Designing a nanobody against a YmfL family protein

How does a binder grip a surface with so few large side chains? This site, on a YmfL family putative regulatory protein from Enterobacterales, is rich in alanine and glycine, with scattered charges and exposed loop backbone. All structures and outcomes here come from computation, and none has been measured.

Target sequence: MSNQSIKQVVKEMCDVTAGGREAMAGALGLSLTSFNNKLYEKNGCRSFDLNELLAMQDISKTVLFAEFVARESNRLLVDRISPADLDQTELFTLRSNVDEMQGRLALLMKDSLADGVI

Starting nanobody: EVQLVESGGGLVQAGGSLRLFCAASGFTVSSYNMAWLRQAPGKRREWVALILDSGKTFYADSVKDRFTISRDNAKNTVSLQMNSLKPEDTAIYFCARQGIGYPILWGQGTQVTVSS

Predicted starting complex, target first:
């Protein structure tokens, strides 16, 4: 995961949503202009509130906002396993998340030892 | 193999109606958010309608109250009912599926031409 700002996270949630930013704005009950004012904090407009961010995450069918919060708190995000939801696709997704976390750990360990590499 | 195939496009007179269909294969349409977009000559692709997996629907202001997005789970299709068509509705219409960790899946599009 890159070290993205909340603005970049919102843009990414829009990019993966069918219909993009326009569809996201419509689903929140906002005009595209109002959405952009919140995104760029133009004209004294407040940024998105928590409910809007959670709604955008749900509409985009991602966990990008949750990942942002975890990263800002120096934590990792792990999917919960539900007995009712176990199938091959969900097991593959869980394995991919574990592999990503293992990769992140390896990079962190290399960075902690970087003064030993000239 | 996952894919989307649009159909139902054609030539129609202003004020008329047309129904577009989007047939999905390789996945179940009711499990995803689905959308219609359109692209007129020389313009950027613009959003038209969205249907969430919950069944809730949203529309661009330009088509609100004239267009209706729906799905038929038995046929695994998404459709767009277009009423009171205007020459400004002339475009290639695309069906799209919400990306889940991947780029949005697009169909190839179907031409709609509204004559004045």
């Amino acid at each position: 995961m890159s070290n993205q700002s909340i603005k970049q996270v919102v843009k990414e949630m829009c990019d993966v949503t069918a219909g993009g930013r326009e569809a996201m704005a419509g689903a929140l009950g906002l005009s595209l202009t109002s959405f952009n004012n919140k995104l760029y904090e133009k004209n004294g407009c407040r940024s998105f509130d928590l409910n809007e961010l959670l709604a955008m995450q749900d509409i985009s069918k991602t966990v990008l906002f949750a990942e942002f919060v975890a990263r800002e708190s120096n934590r990792l995000l792990v999917d919960r396993i539900s007995p009712a939801d176990l199938d091959q696709t969900e097991l593959f997704t869980l394995r991919s998340n574990v592999d990503e976390m293992q990769g992140r750990l390896a990079l962190l360990m290399k960075d902690s030892l970087a003064d030993g590499v000239i | 193999e996952v894919q989307l195939v649009e159909s139902g496009g054609g030539l129609v007179q202003a004020g008329g109606s047309l129904r577009l269909f989007c047939a999905a294969s390789g996945f179940t349409v009711s499990s995803y958010n689905m959308a219609w977009l359109r692209q007129a000559p020389g313009k950027r692709r613009e959003w038209v309608a969205l249907i969430l997996d919950s069944g809730k629907t949203f529309y661009a202001d330009s088509v609100k109250d004239r267009f209706t997005i729906s799905r038929d789970n038995a046929k695994n299709t998404v459709s767009l009912q277009m009423n009171s068509l205007k020459p400004e509705d002339t475009a290639i219409y695309f069906c799209a599926r919400q990306g889940i960790g991947y780029p949005i899946l697009w169909g190839q599009g179907t031409q709609v031409t509204v004559s004045s």

Numbering runs sequentially along each chain, without an antibody scheme. The nanobody's Gln98, in CDR3, starts out hydrogen-bonded to the target's backbone at Val16, Ala18 and Ser60. Its Asn33 bonds to the backbone of target Ile59, and its Asp53 pairs with target Lys61. Framework Trp47 lies across target Gly19, Glu22, Ala23 and Gly26.

Every mutation is in the nanobody. Each candidate is built from and compared with the current lead, initially the starting design.

1. What do R97Y, G99L and I104E do in CDR3? Result: The candidate is a far poorer predicted binder and is dropped. It cannot be placed reliably on the target. In the lead, Gly99 makes a backbone hydrogen bond with target Val16, while Arg97 and Ile104 graze target Ala18. Glutamate at 104 may suit that nonpolar spot badly.

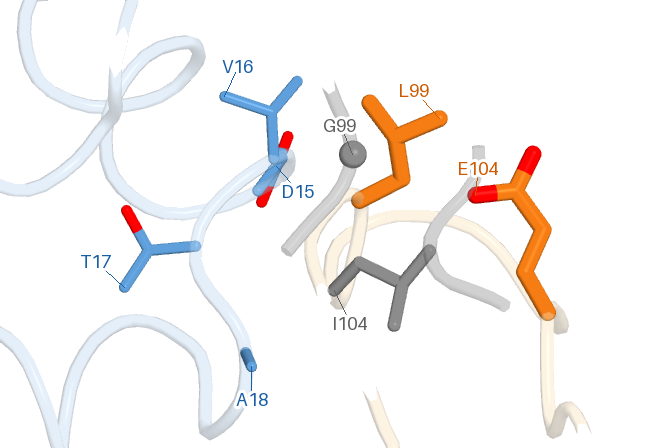
I104E and G99L overlaid on the earlier pose near target Asp15 to Ala18, with old side chains gray, new ones orange and target residues blue. Here and below, any dashes link polar atoms that lie close in one sampled model; the description keeps to bonds found in a majority of the models.

2. How do F58Y, A96V and Q98W fare? Result: The calculation strongly disfavors them, leaving the lead unchanged. No dependable pose emerges. Tyrosine adds a hydroxyl to the CDR2 ring resting on target Ala27, and valine enlarges position 96. Tryptophan cannot reproduce Gln98's amide bonds to the target backbone, plausibly the greatest loss.

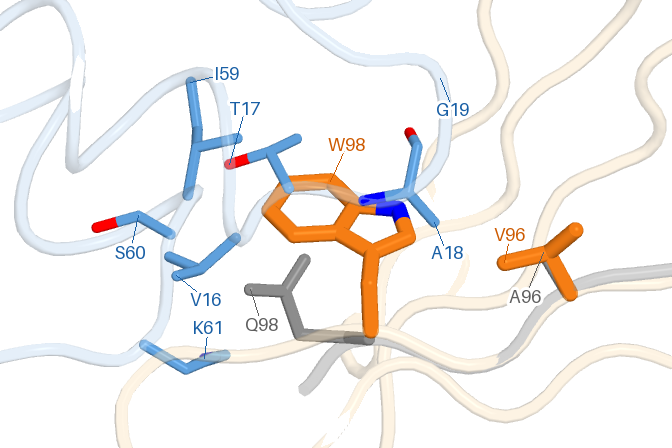
Q98W and A96V overlaid on the earlier pose near target Val16 to Gly19 and Ile59 to Lys61.

3. What about A96V, G99V and I104M? Result: This is a better predicted binder and becomes the current lead. Met104 settles against target Val16, Thr17 and Ala18, which isoleucine only brushed. Val96 still grazes Ala18, and Val99 loses glycine's backbone bond. Gln98 trades its backbone bond with target Val16 for one with Ile59, leaving Lys61 and touching Thr17. Closer packing may explain the gain.

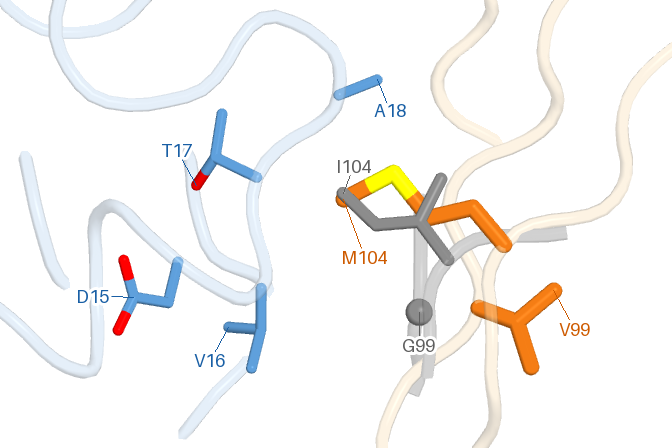
I104M and G99V beside target Asp15 to Ala18.

4. What follows from K56S, V99G and M104L? Result: The calculation favors this candidate, and all three mutations carry forward. Position 56 in CDR2 has no lasting target contact either way. The restored Gly99 skims target Lys61, Leu104 narrows methionine's contacts to Ala18, and the nanobody's Phe58 reaches target Gly26. These small shifts do not clearly explain the improvement.

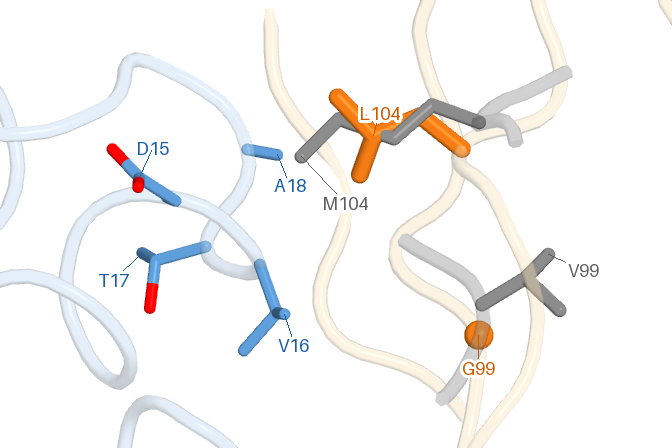
M104L and V99G beside target Asp15 to Ala18.

5. How does the lead respond to N33H, Q98K and I100G? Result: Predicted binding is much poorer, so the lead stays. The model finds no trustworthy placement. Asn33 in CDR1 and Gln98 both give up amides that bond to the backbone of target Ile59, and glycine removes the side chain lying against target Lys61.

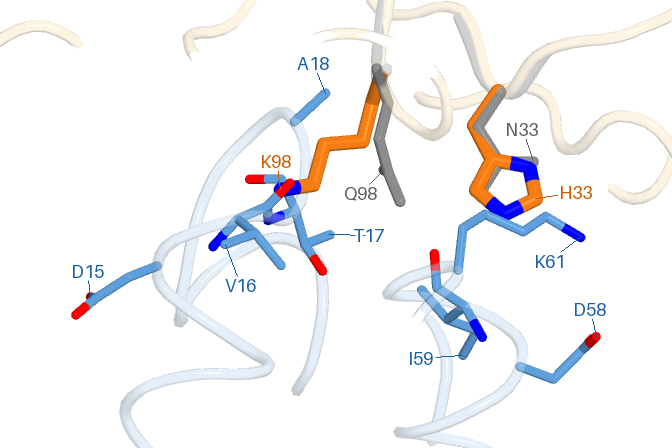
Q98K and N33H overlaid on the earlier pose near target Asp15 to Ala18, Ile59 and Lys61.

6. What happens with N33K, F58I and L104D? Result: They are heavily disfavored by the calculation and discarded. The binding position becomes uncertain. Lysine replaces Asn33's short amide, isoleucine removes the flat ring over target Gly26 and Ala27, and aspartate brings charge to the contact with target Ala18. Any of these could be costly.

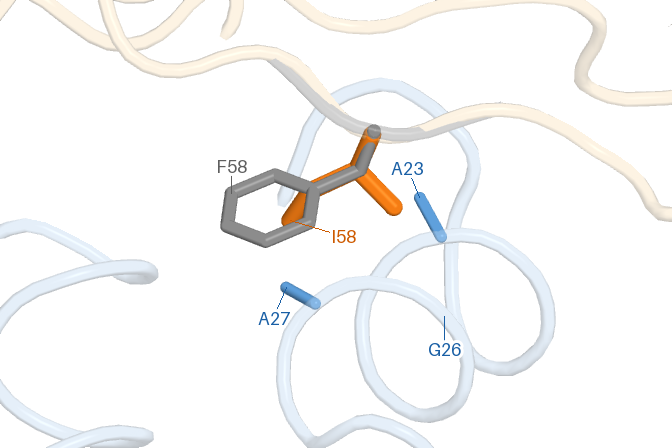
F58I overlaid on the earlier pose near target Ala23, Gly26 and Ala27.

7. What is the effect of L52S, D53P and L104T? Result: A far poorer predicted binder emerges, and the lead holds. No pose is convincing. Proline cannot keep Asp53's salt bridge to target Lys61 and restricts the CDR2 backbone. Serine and threonine replace leucines near target Ile59 and Ala18, probably giving up nonpolar cover.

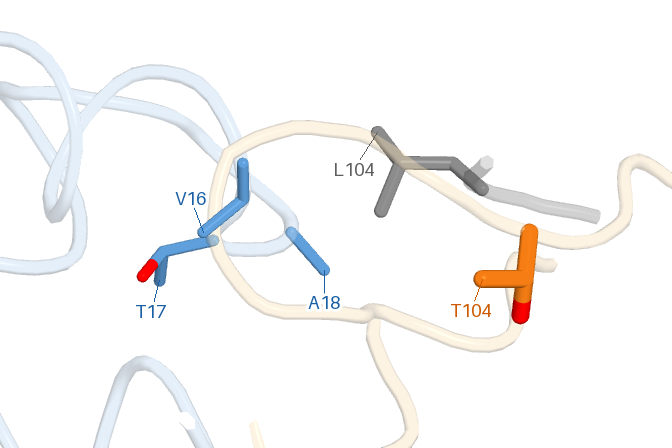
L104T overlaid on the earlier pose near target Val16, Thr17 and Ala18.

8. How do L52M, D53E and V96Y compare? Result: The calculation rejects them by a wide margin. Their placement is unresolved. Methionine remains nonpolar near target Ile59, and glutamate keeps the charge facing target Lys61, though with a longer reach. Tyrosine may be too bulky where Val96 grazed target Ala18.

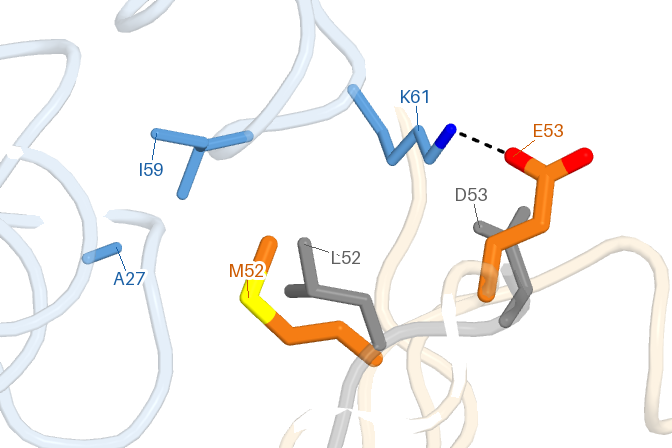
L52M and D53E beside target Ala27, Ile59 and Lys61.

9. What comes of A35P, F58I and L104M? Result: This much poorer predicted binder is set aside. It lacks a reliable pose. Methionine at 104 appeared in an earlier lead, so suspicion falls on the other mutations. Proline may distort the strand where Ala35 meets target Ala18, and Phe58's ring again leaves target Gly26 and Ala27.

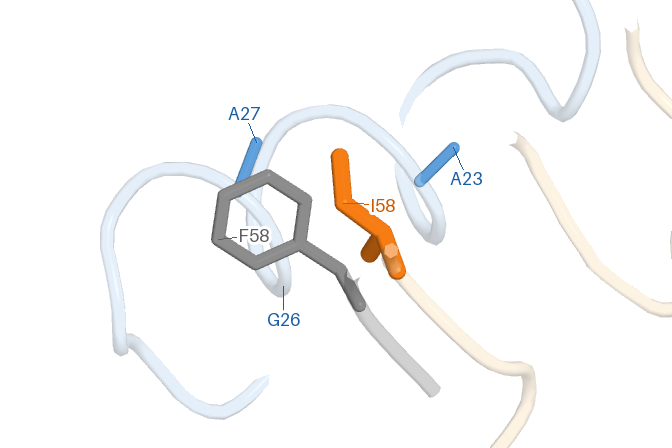
F58I beside target Ala23, Gly26 and Ala27.

10. What do L50I, Q98M and I100Y bring? Result: They are strongly disfavored in the calculation, and none is kept. The complex is poorly defined. Methionine resembles glutamine in size but cannot donate Gln98's hydrogen bonds. Isoleucine moves the branch point at 50, near target Ala18 and Ala23, while tyrosine adds bulk beside target Lys61.

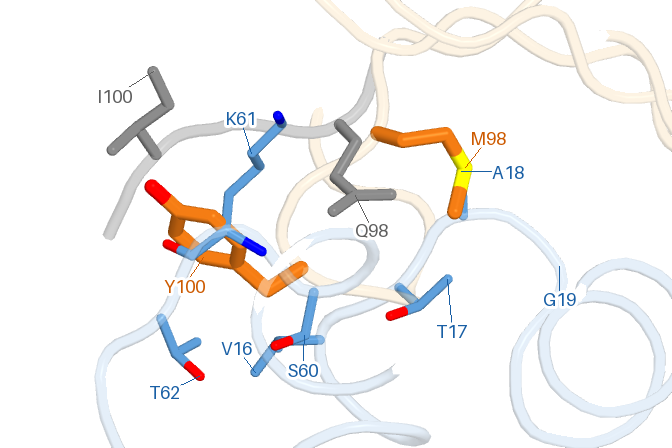
I100Y and Q98M overlaid on the earlier pose near target Val16 to Gly19 and Ser60 to Thr62.

11. Where do L50V, D53W and I100E leave the design? Result: It is a far poorer predicted binder, so the lead remains. No credible placement appears. Valine shortens position 50, and tryptophan removes the acid paired with target Lys61. Glu100 might have supplied another partner for that lysine, but does not rescue this combination.

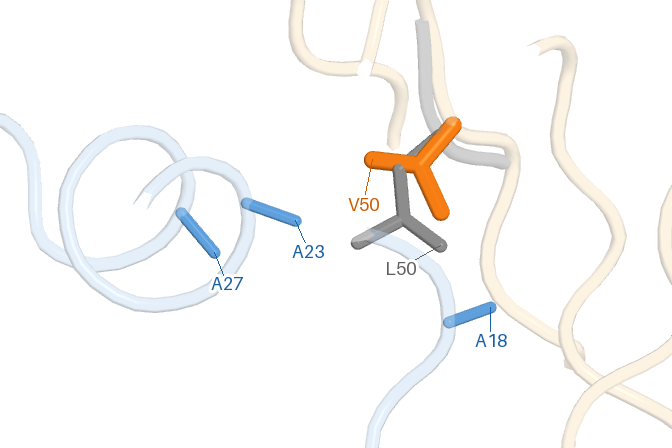
L50V overlaid on the earlier pose near target Ala18, Ala23 and Ala27.

12. How are L50I, G101Y and L104K received? Result: The calculation weighs heavily against them, and they are dropped. The pose is indeterminate. Besides reshaping position 50, they put a large ring where Gly101 skimmed target Lys61 and a charge where Leu104 met target Ala18. Crowding or a buried charge could be responsible.

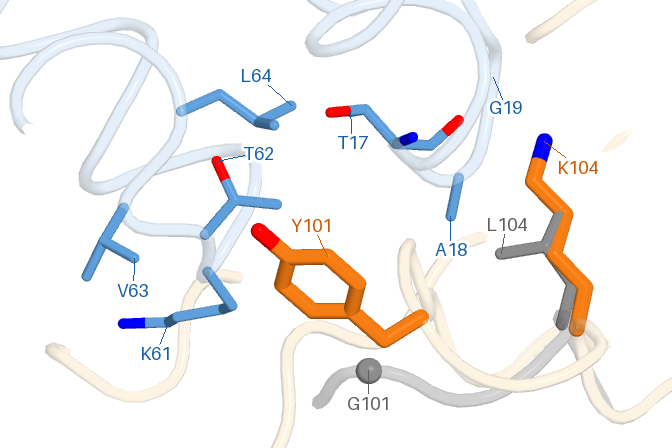
L104K and G101Y overlaid on the earlier pose near target Thr17 to Gly19 and Lys61 to Leu64.

13. What do V96T, G99K and L104R change? Result: Predicted binding is much poorer, and the lead stands. Yet Lys99 forms a salt bridge with target Asp15 and a backbone bond with Val16. Arg104 bonds to the backbone of Asp15 and Thr17, and Thr96 presses on Ala18. Meanwhile Gln98 loses its bond to target Ala18 and its contact with Thr17, and Phe58 leaves Gly26. The new polar contacts apparently do not repay these losses.

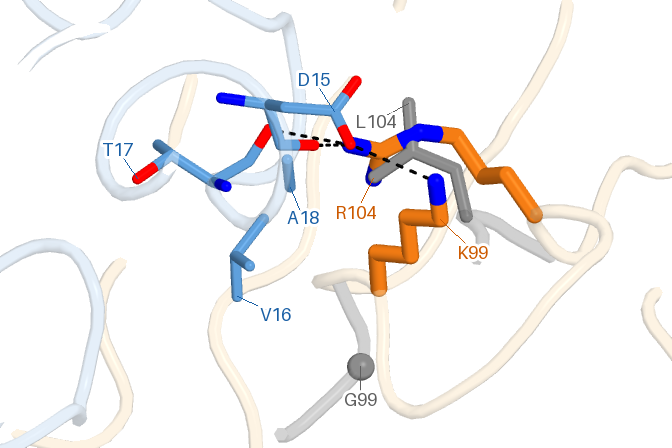
L104R and G99K beside target Asp15 to Ala18, with the old binder overlaid on the new pose.

14. How do L50Y, L52M and L104I perform? Result: The candidate is a poorer predicted binder and is not adopted. Tyr50 covers target Thr17, Ala18 and Ala23 and bonds to Ala18's backbone. Met52 reaches target Asp58 and Ile59, while Ile104 keeps the Ala18 contact. However, the nanobody's Ala35 loses Ala18, and its Leu37 shifts from Gly19 to Ala18. The added bulk may displace the target loop.

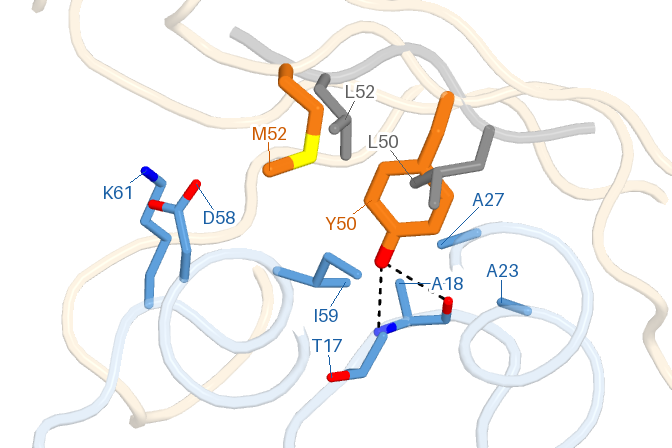
L50Y and L52M beside target Thr17, Ala18, Ala23, Asp58 and Ile59.

15. What is the outcome of S56N, V96A and Q98M? Result: The calculation strongly disfavors the set, leaving the lead in place. No firm pose is found. Ser56 had no lasting target contact, and Ala96 was compatible with the starting pose. That makes the loss of Gln98's backbone bonds the likeliest cause.

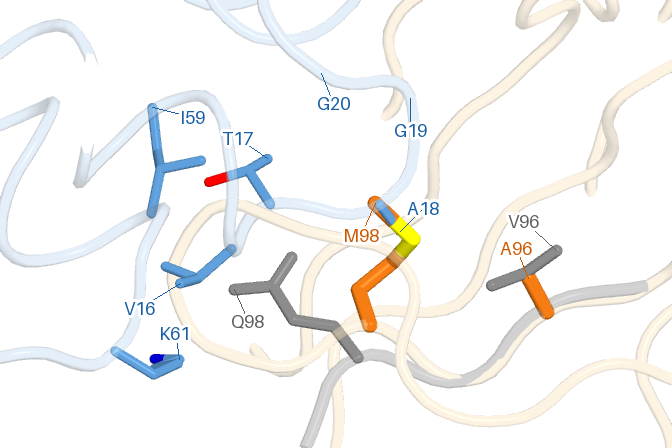
Q98M and V96A overlaid on the earlier pose near target Val16 to Gly20, Ile59 and Lys61.

16. What happens with S31D, Y102E and L104I? Result: The calculation favors this candidate, which becomes the current lead. Positions 31 in CDR1 and 102 in CDR3 make no persistent target contact before or after. Ile104 only brushes target Asp15 to Ala18, where leucine rested on Ala18. The contacts do not explain the gain, though added negative charge or altered loop shape might.

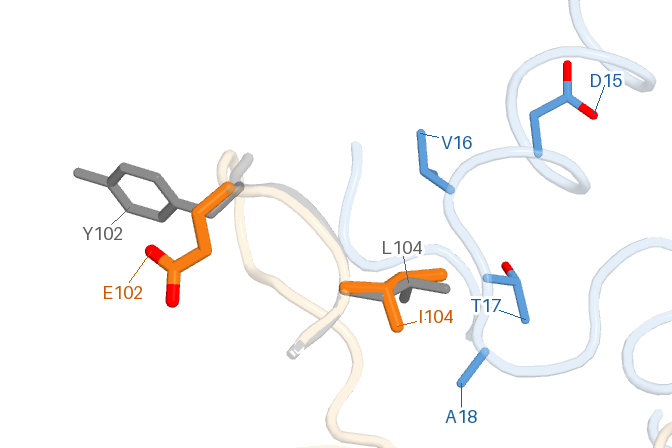
L104I and Y102E beside target Asp15 to Ala18.

17. How do Q98F, E102D and I104T fare? Result: They give a far poorer predicted binder and are discarded. The model cannot settle on a placement. Phenylalanine has no side-chain donor to replace Gln98's bonds to target Ala18, Ile59 and Ser60. That probably matters more than shortening the noncontacting acid at 102, though threonine also makes 104 more polar.

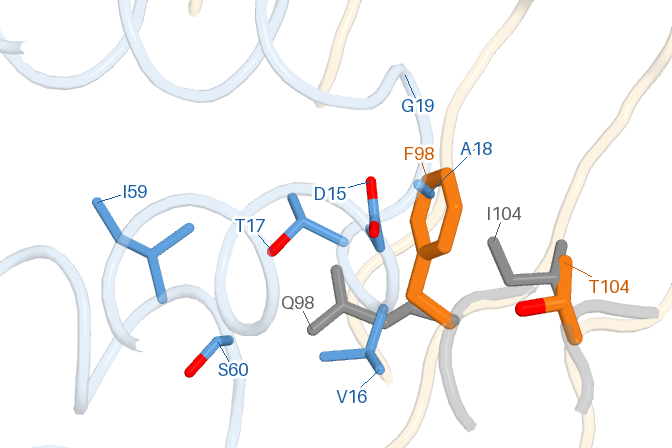
Q98F and I104T overlaid on the earlier pose near target Asp15 to Gly19, Ile59 and Ser60.

18. What about N33I, L52D and I100F? Result: This combination is sharply disfavored by the calculation, and the lead is retained. Its pose is unreliable. The mutations invert the chemistry around target Ile59: Asn33's hydrogen-bonding amide becomes nonpolar, while Leu52's nonpolar contact becomes charged. Phenylalanine also enlarges the residue against target Lys61.

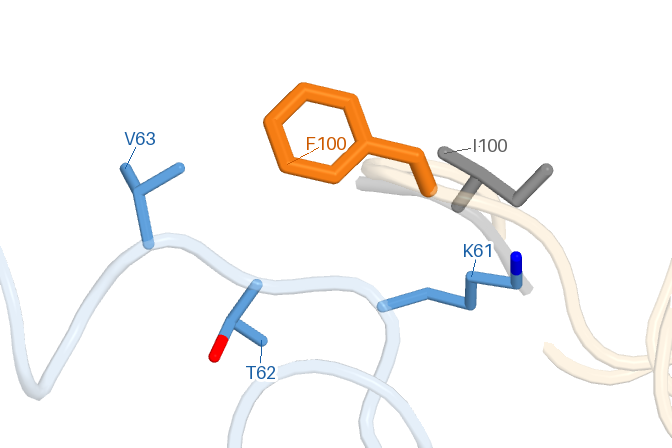
I100F beside target Lys61, Thr62 and Val63.

19. What do N33L, A35T and Q98Y do? Result: The candidate is a much poorer predicted binder and is not kept. No well-supported pose remains. Both amides that bond to target Ile59 are gone, and threonine may crowd the spot where Ala35 meets target Ala18.

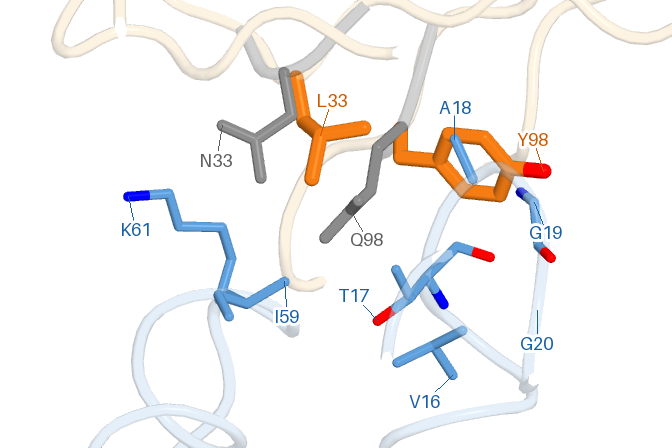
Q98Y and N33L overlaid on the earlier pose near target Val16 to Gly20, Ile59 and Lys61.

The best design overall is candidate 16: EVQLVESGGGLVQAGGSLRLFCAASGFTVSDYNMAWLRQAPGKRREWVALILDSGSTFYADSVKDRFTISRDNAKNTVSLQMNSLKPEDTAIYFCVRQGIGEPILWGQGTQVTVSS

It differs from the start by S31D, K56S, A96V and Y102E, none of which makes a firm target contact. It is a far better predicted binder, with a moderately confident interface.

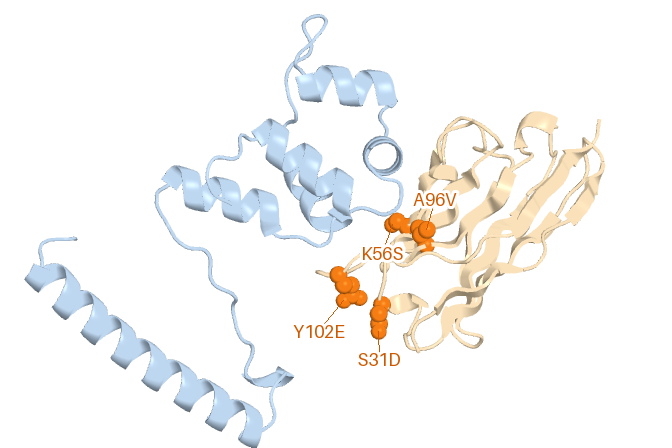
The final complex, with the target pale blue, the nanobody pale orange and side chains that differ from the start as orange spheres.

What does this target want? Since mutations always came in groups, the preferences are inferences. The predictions favor amides facing exposed backbone: Gln98 for target Ala18, Ile59 and Ser60, and Asn33 for Ile59. They favor a short acid, Asp53, for target Lys61, with nonpolar Ile100 alongside and Leu52 against target Ile59. Flat aromatics cover the target's alanine- and glycine-rich helix, namely Phe58 and the never-mutated Trp47. Around target Ala18 and Gly19, the favored residues are compact or aliphatic: Ala35, Leu37, Leu50, Val96, and isoleucine, leucine or methionine at 104.

The predictions argue against replacing either amide or Asp53, putting polar or charged residues at 104, and adding bulky rings around target Ala18. They also caution against new contacts that come at the expense of the existing fit.